Side-chain changes in a nanobody against plasmid stabilization protein

The surface that this nanobody covers on plasmid stabilization protein consists of a β-strand, the loop residues at either end of it, and a neighbouring helical face. The strand offers backbone groups for hydrogen bonding, while the helices present aliphatic side chains interspersed with polar and charged ones. All structures and binding effects described here are computed predictions, not measurements.

The target sequence is: MSLTYQLTLNRDAIKFVAKQERAVQERIRKSLLGLTVRPPVGDIRPMKGYDKRFRLRVGSYRILFEINHQEQVIYILAIDNRGDIY

The starting nanobody sequence is: EVQLVESGGRLVRTGGSLRLSCAASGFTFSTYSMGWFRQAPGKEREVVAAIEWSAGITWHADFVKGRFTISRDNAKNTVYLQMNSLKPEDTAVYYCAANPYFWDLGEEKFVYWGQGTQVTVSS

This is the structural model for those sequences.
Amino acid sequence: MSLTYQLTLNRDAIKFVAKQERAVQERIRKSLLGLTVRPPVGDIRPMKGYDKRFRLRVGSYRILFEINHQEQVIYILAIDNRGDIY
Amino acid sequence: EVQLVESGGRLVRTGGSLRLSCAASGFTFSTYSMGWFRQAPGKEREVVAAIEWSAGITWHADFVKGRFTISRDNAKNTVYLQMNSLKPEDTAVYYCAANPYFWDLGEEKFVYWGQGTQVTVSS
């Protein structure tokens, strides 16, 4: 069983996902859990100009996140559809 | 019978820490998201934190600003709230609640509720 990182969302991210169909909600949830395992699973790219910021692509959705390895926490900064997330 | 039983609430001084526990029985705990709510005197009940069933994904309200941390232990059917840097405004009855879905944190979506545990933070 892979562990150990916890992923935390902000309210705007939850509100965005709450508006999506349940199949999309579940797809996003599973994709976010892929970030909590080592090595992480998913289409992950570093954000240019930022030290610990990354983006994850899930179909047309983009998820901006930061990793804090000391706390073993992944902070979700934004979730967007068709948006430009830096 | 479904039961959610909160414990750990007590009087603490400003700046103190407290850990709340919520023991669950009567349902398949590992398939439910869990949340902590609080209700201060004269105020509406408000969501404090939530955690989905796999324990990998959480949410915390802005007003706890990293001071509170929700966690769960599915082997023990228990959800926790670690509360640090407590302030008088944190004084409230704290409730745990269960929701079969994670993404909607509306109070009405939570189907099982505990009876609450009182937290009082003195100056």

Residues are numbered sequentially along each chain, not by an antibody scheme. In the starting design, the binder's CDR2 loop pairs with the target strand through backbone hydrogen bonds from Gly56 and Thr58. Its Glu52 forms a salt bridge with target Arg29, and Trp53 and Ile57 rest against the same arginine. The CDR3 loop lies across the helical face, making contact through Tyr101, Phe102, Trp103 and Leu105. Each trial alters the running best, which at first is this starting design.

The first trial is Phe102Ile, in CDR3, and the predicted outcome is a loss of affinity. The phenylalanine lies against target Leu9, whereas isoleucine finds no lasting contact, and binder Ile57 also parts from Leu9. A shorter, branched side chain probably cannot reach the nonpolar surface that the ring covers. Phe102 stays.

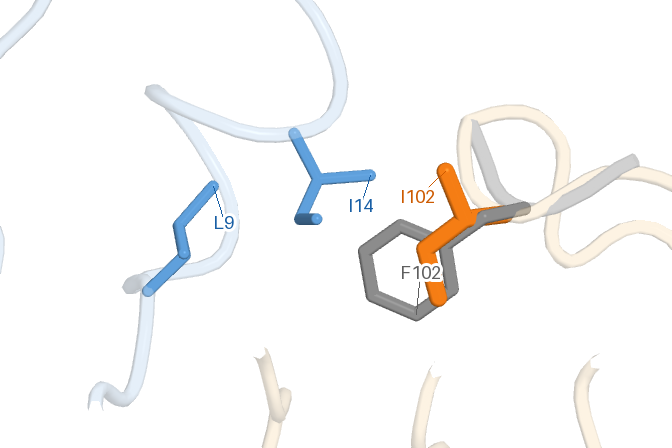
Phe102Ile near target Leu9 and Ile14, with the old side chain in gray, the new one in orange and target residues in blue. Throughout, dashed lines are the polar contacts of just the one model drawn; a bond that most other predictions lack is treated as absent in the text.

In terms of predicted binding, Trp103Leu is a step backward from the running best. This CDR3 tryptophan spans target Leu9, Ile14, Val17, Ala18, Gln25 and Arg29, while leucine only grazes Ile14. Binder Phe102 picks up Val17 and Arg29, and Asp104 meets Ala18, but Ile57 loses Leu9 and Arg29. Hydrophobic character alone seems insufficient to cover this patch.

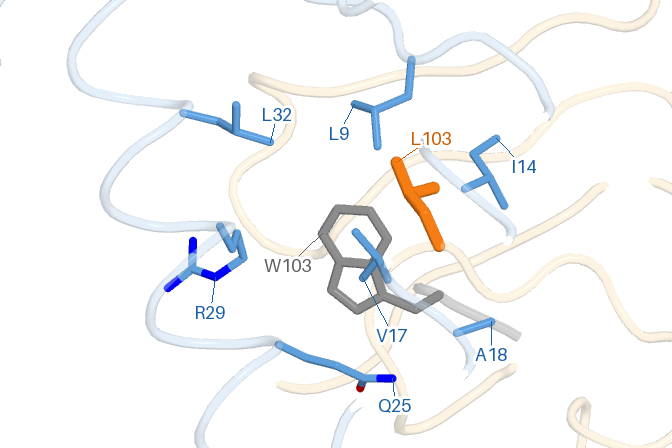
Trp103Leu among target Leu9, Ile14, Val17, Ala18, Gln25, Arg29 and Leu32.

Trp103Val, compared with the running best, is predicted to reduce affinity sharply. The variant cannot be placed on the target with confidence, so there are no new contacts to examine. Valine is smaller still than leucine and presumably leaves more of the tryptophan's site empty. The starting design remains the running best.

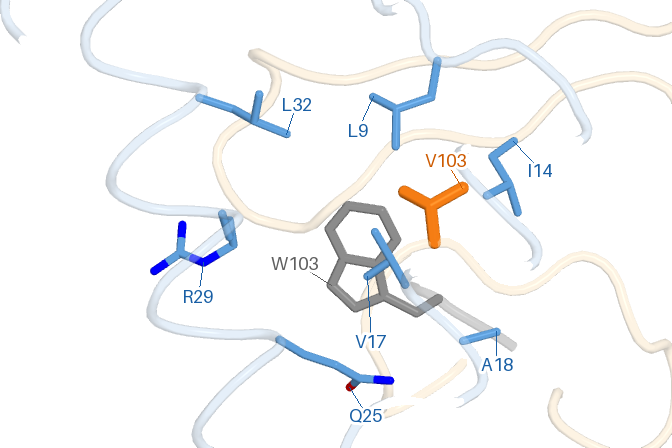
Trp103Val with target residues including Ile14, Val17, Ala18 and Gln25.

The Ala55Thr variant, altered in CDR2, is expected to bind the target worse. Alanine only brushes target Gln6, and threonine makes a new contact with target Leu33. However, binder Trp53 and Ile57 both lose their packing against Arg29, and Ile57 also leaves Leu9. The branched side chain may gain its own contact by displacing the rest of the loop, and it is not kept.

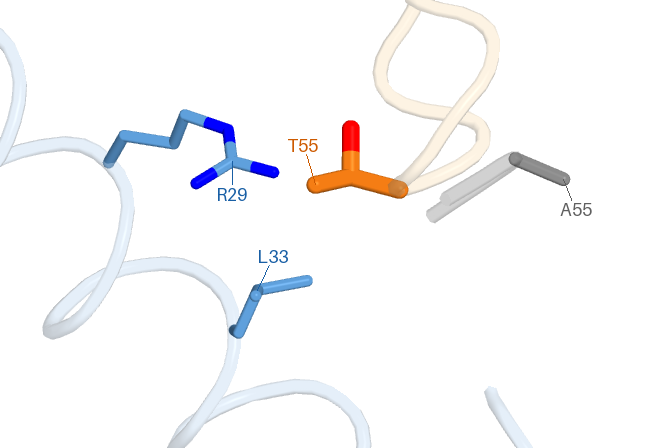
Ala55Thr beside target Arg29 and Leu33.

When Trp103Phe is introduced into the running best, modelled binding is improved. Phenylalanine touches the same target residues as tryptophan did. Elsewhere, the backbones of binder Ala55 and Ile57 gain hydrogen bonds to target Gln6, Phe102 shifts from Leu9 to Ile14, and Ile57 gives up Leu9. Taken with leucine and valine, this suggests that the site suits an aromatic ring, and that the more compact ring lets the loops settle better. The change is carried forward.

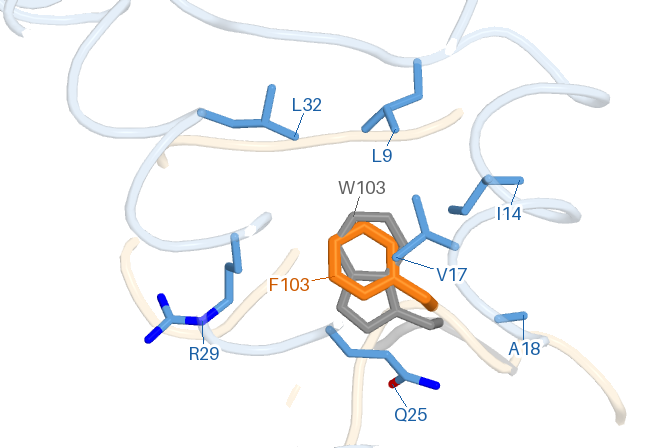
Trp103Phe among target Leu9, Ile14, Val17, Ala18, Gln25, Arg29 and Leu32.

For Ser54Ile together with Ile57Phe, both in CDR2, the predicted outcome is a large loss of affinity. In the running best, Ser54 skims target Leu33, and Ile57 nestles against Leu7, Arg29, Leu32 and Leu33. No reliable complex emerges for the variant. The added bulk may crowd the interface, but the effects of the two changes cannot be separated, and neither is kept.

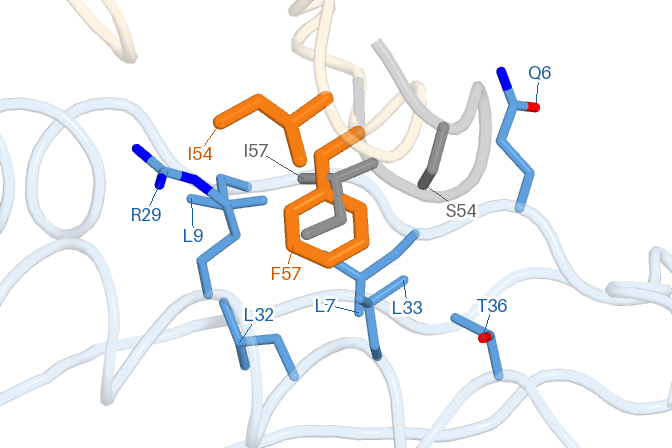
Ser54Ile and Ile57Phe with target residues including Leu7, Arg29, Leu32 and Leu33.

In terms of computed binding, Trp59Asp is a long step backward. This CDR2 tryptophan covers target Ile14, and with aspartate the binder's position becomes uncertain. A likely reason is that a small carboxylate cannot shield a nonpolar side chain as an indole does, and is itself costly to remove from water. Trp59 is retained.

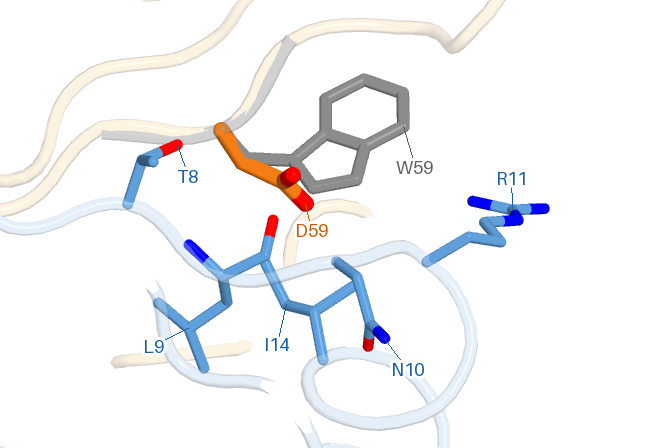
Trp59Asp, laid onto the earlier design's pose, near target Asn10, Arg11 and Ile14.

Tyr101Asp, in CDR3, is predicted to reduce affinity relative to the running best. Tyrosine leans against target Arg22, and aspartate replaces that packing with a salt bridge. Binder Lys109 no longer sits near the like charge of Arg22, while Ile57 loses its backbone hydrogen bond to target Gln6. Although the charges look better matched, they apparently do not repay the loss of packing, and the change is dropped.

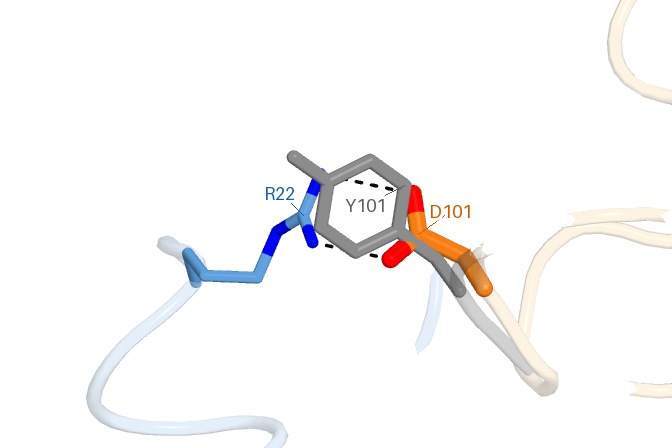
Tyr101Asp next to target Arg22.

The Phe102Met variant is expected to bind the target much worse. Phe102 now rests on target Ile14, and the methionine variant gives no dependable binding geometry. Both isoleucine and methionine are hydrophobic, so their results point to the flat, rigid ring as the useful feature here. Phe102 again stays.

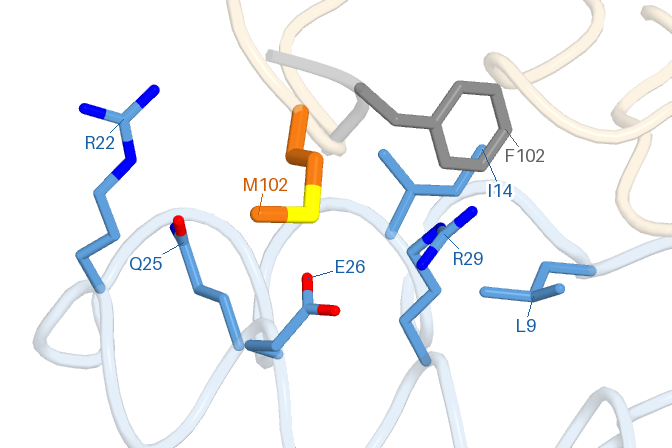
Phe102Met with target residues including Leu9, Ile14 and Arg29.

When Gly56Glu in CDR2 and Phe102Asn in CDR3 are introduced together, predicted binding is greatly weakened. Beforehand, Gly56 pairs with the backbone of target Leu7 and Phe102 contacts Ile14. Afterward, the complex is too uncertain to interpret. Losing the ring would fit the other results at position 102, but this trial cannot assign the loss to either change. Both are set aside.

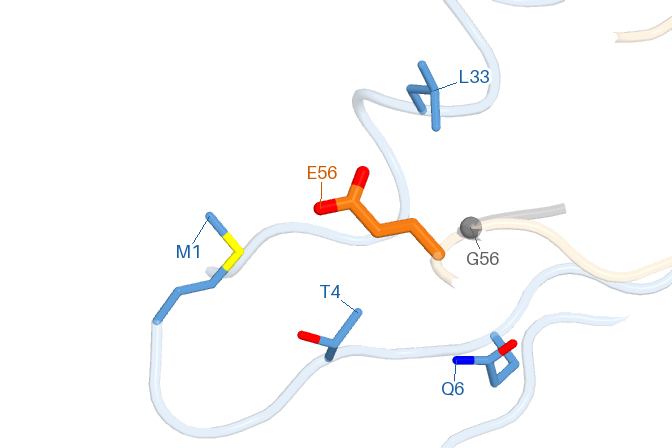
Gly56Glu near target Met1, Thr4, Gln6 and Leu33.

For the CDR2 pair Trp53Asn and Ser54Met, the predicted outcome is a large drop in affinity. The tryptophan's packing against target Arg29 and the serine's light touch on Leu33 give way to glancing contacts with Arg29. Binder Ala55 and Ile57 lose their hydrogen bonds to Gln6, and Ile57 leaves Leu32, although Trp59 gains Asn10. The pair appears to loosen the seating of CDR2 and is not kept.

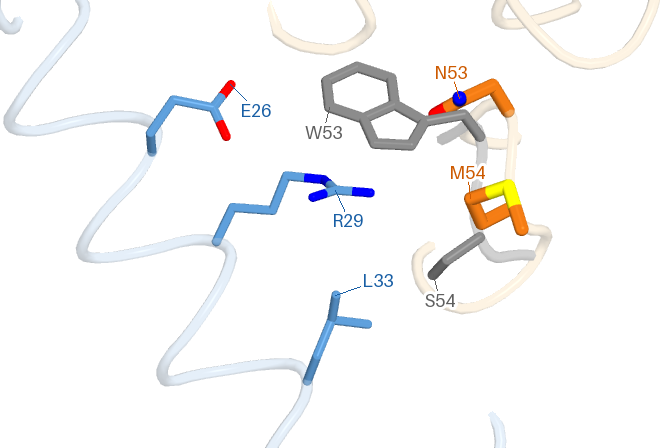
Trp53Asn and Ser54Met beside target Glu26, Arg29 and Leu33.

In modelled binding, Asp104Gln falls behind the running best. This CDR3 aspartate scarcely reaches target Ala18, whereas glutamine hydrogen-bonds to its backbone. Binder Tyr101 gains a hydrogen bond to Arg22 and Lys109 is no longer close to that arginine, while Ile57 loses its bond to Gln6. These mostly favorable-looking contacts do not explain the result. Asp104 stays.

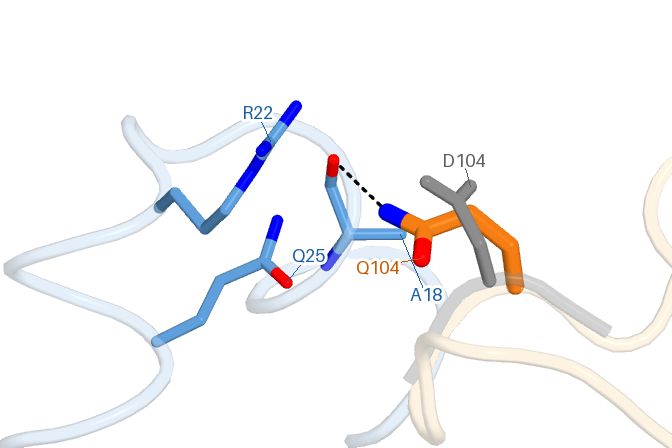
Asp104Gln near target Ala18, Arg22 and Gln25.

Gly56Gln, compared with the running best, is predicted to enhance affinity. The backbone hydrogen bond to target Leu7 survives, and the new side chain hydrogen-bonds to Thr4 and Gln6 and lies against Leu33. Binder Ile57 loses its own bond to Gln6. Glutamine combines nonpolar methylene groups with a polar tip, which plausibly suits a place where a helix leucine adjoins the polar start of the strand. The change joins Trp103Phe in the running best.

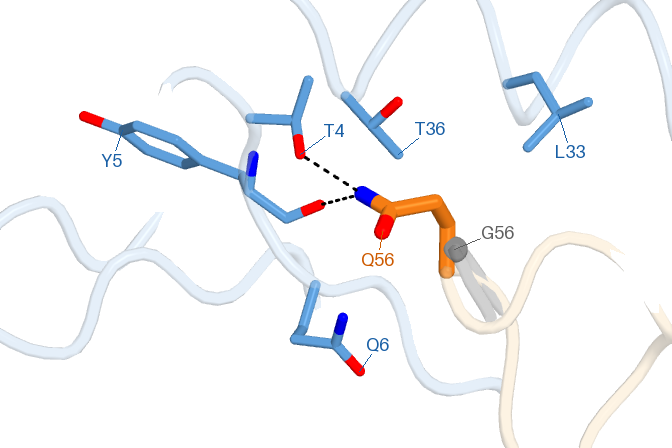
Gly56Gln with target Thr4, Tyr5, Gln6, Leu33 and Thr36.

The variant carrying Glu52Trp and Ser54Tyr is expected to bind far worse. In the running best, Glu52 pairs with target Arg29 and Ser54 now sits against Leu33. The variant has no trustworthy placement. It removes a salt bridge and adds large rings to CDR2, and either effect could be responsible. Neither change is kept.

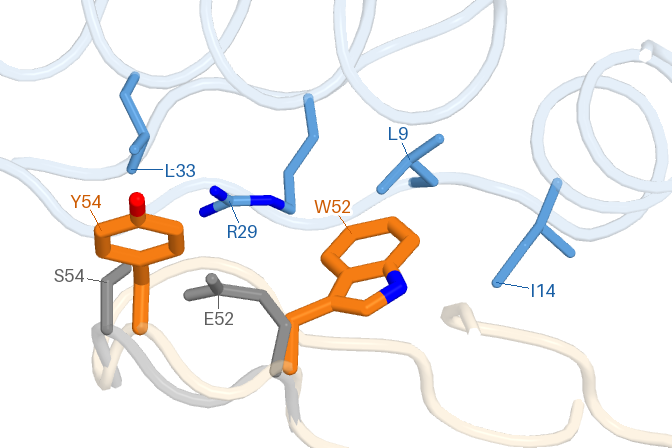
Glu52Trp and Ser54Tyr, laid onto the earlier design's pose, with target Leu9, Ile14, Arg29 and Leu33.

When Trp53Arg is introduced, predicted binding is left essentially unchanged. Arginine exchanges the tryptophan's packing on target Arg29 for a salt bridge with Glu26, while bringing its positive charge close to Arg29. Binder Glu52 gains packing against Arg29, and Phe103 reaches Leu32. The gains and costs seem to cancel, and the running best keeps its tryptophan.

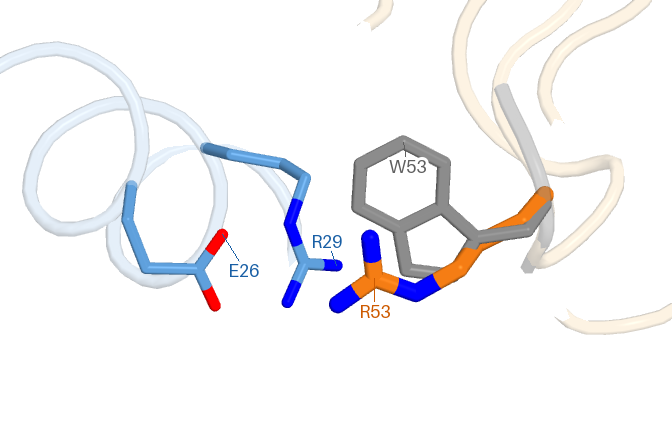
Trp53Arg beside target Glu26 and Arg29.

For Tyr101Arg, the predicted outcome is no appreciable change in affinity. Arginine lies against target Arg22 as tyrosine did, despite their like charges, and binder Lys109 ceases to be close to Arg22. Considered alongside aspartate, this suggests that packing matters more than charge at position 101. Tyr101 remains.

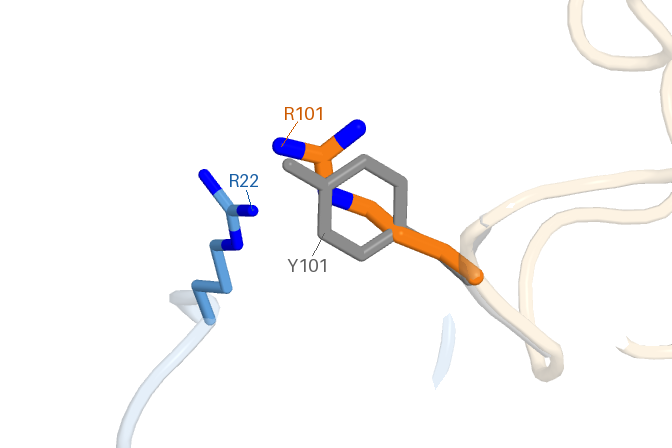
Tyr101Arg next to target Arg22.

In terms of predicted binding, Glu52Asp with Trp53Arg is an improvement over the running best. Asp52 keeps the salt bridge to target Arg29, and Arg53 again trades packing for a bridge to Glu26 while lying near Arg29. In CDR3, Phe102 regains target Leu9 and Asp104 forms a salt bridge with Arg22. Because Trp53Arg alone is neutral, the shorter acid appears to make the difference, perhaps by arranging the clustered charges better. Whether it would help without the arginine is untested. Both changes are carried forward.

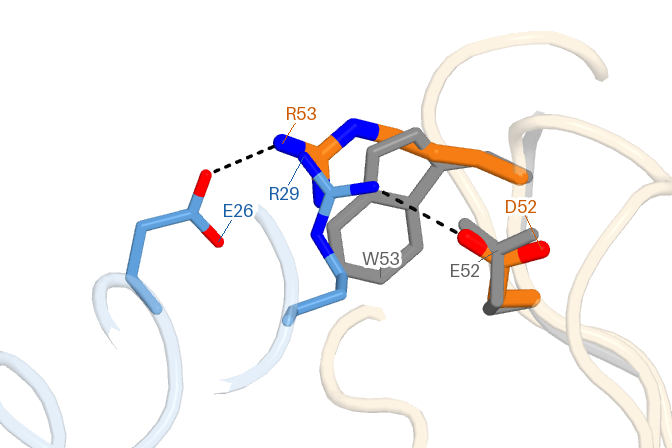
Glu52Asp and Trp53Arg beside target Glu26 and Arg29.

Phe103Ser, compared with this running best, is predicted to reduce affinity greatly. The ring contacts target Ile14, Val17, Ala18, Gln25, Arg29 and Leu32, of which serine retains only Ile14 and Val17. Binder Phe102 moves from Leu9 and Ile14 to Val17 and Arg29, and Asp62 gains a salt bridge with target Arg11. As with leucine, the neighbouring ring seems to move toward the vacancy without compensating for it. Phe103 stays.

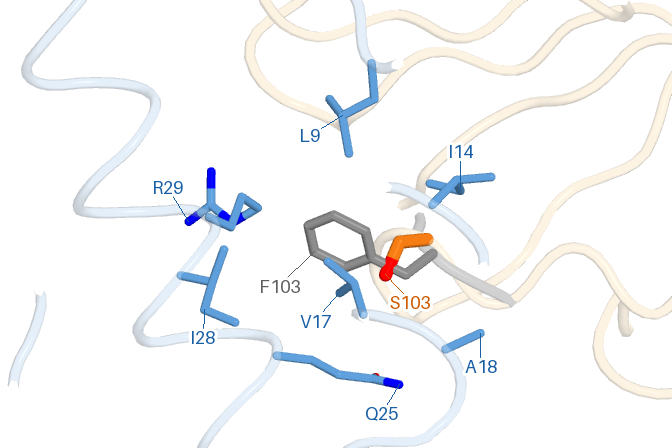
Phe103Ser with target residues including Ile14, Val17, Ala18, Gln25 and Arg29.

The Gln56Gly variant is expected to bind the target worse. In the running best, glutamine hydrogen-bonds to the backbone of target Tyr5 and rests on Leu33. Glycine keeps only the backbone pairing with Leu7, although binder Asp52 gains packing against Arg29. The result supports a contribution from the glutamine side chain in this background too, and Gln56 is retained.

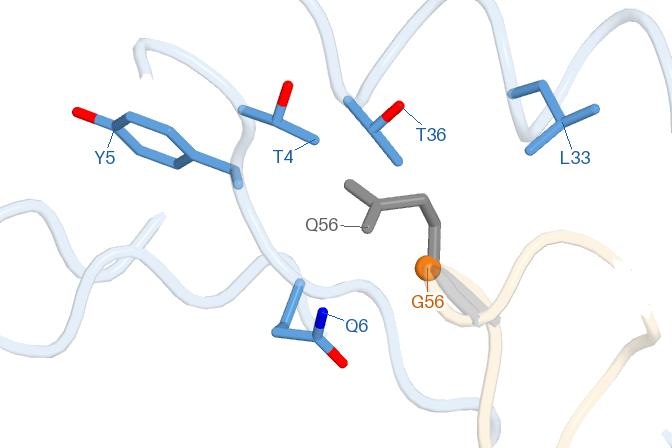
Gln56Gly with target Thr4, Tyr5, Gln6, Leu33 and Thr36.

The best design of the series carries Glu52Asp, Trp53Arg, Gly56Gln and Trp103Phe. It is predicted to bind far better than the starting design, and its interface is modelled with confidence.

Its sequence is: EVQLVESGGRLVRTGGSLRLSCAASGFTFSTYSMGWFRQAPGKEREVVAAIDRSAQITWHADFVKGRFTISRDNAKNTVYLQMNSLKPEDTAVYYCAANPYFFDLGEEKFVYWGQGTQVTVSS

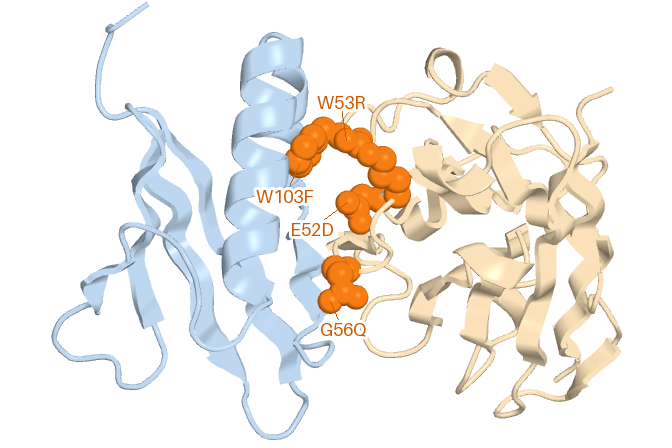
The whole final complex, with the target in pale blue, the binder in pale orange and the side chains that differ from the start as orange spheres.

On the target's helical face, the predictions favor aromatic rings at binder positions 102 and 103. Phenylalanine is the best residue tried at both, covering the nonpolar patch around target Leu9, Ile14, Val17 and Ala18, with binder Trp59 and Leu105 also resting on Ile14. Along the strand, the favored design keeps backbone pairing through positions 56 and 58, with glutamine at 56 and Ile57 against target Leu7 and Leu33. Opposite target Arg29 and Glu26, the preferred combination is aspartate at 52 with arginine at 53, while position 101 appears to need a side chain large enough to lie against Arg22.

The predictions disfavor nonaromatic replacements at 102 and 103, aspartate at 59 or 101, threonine at 55 and glutamine at 104. Bulky residues at 54 also fare badly, though they appear only alongside other changes. An added hydrogen bond or salt bridge does not by itself ensure better predicted binding, so each should be weighed against the packing and backbone contacts it may displace.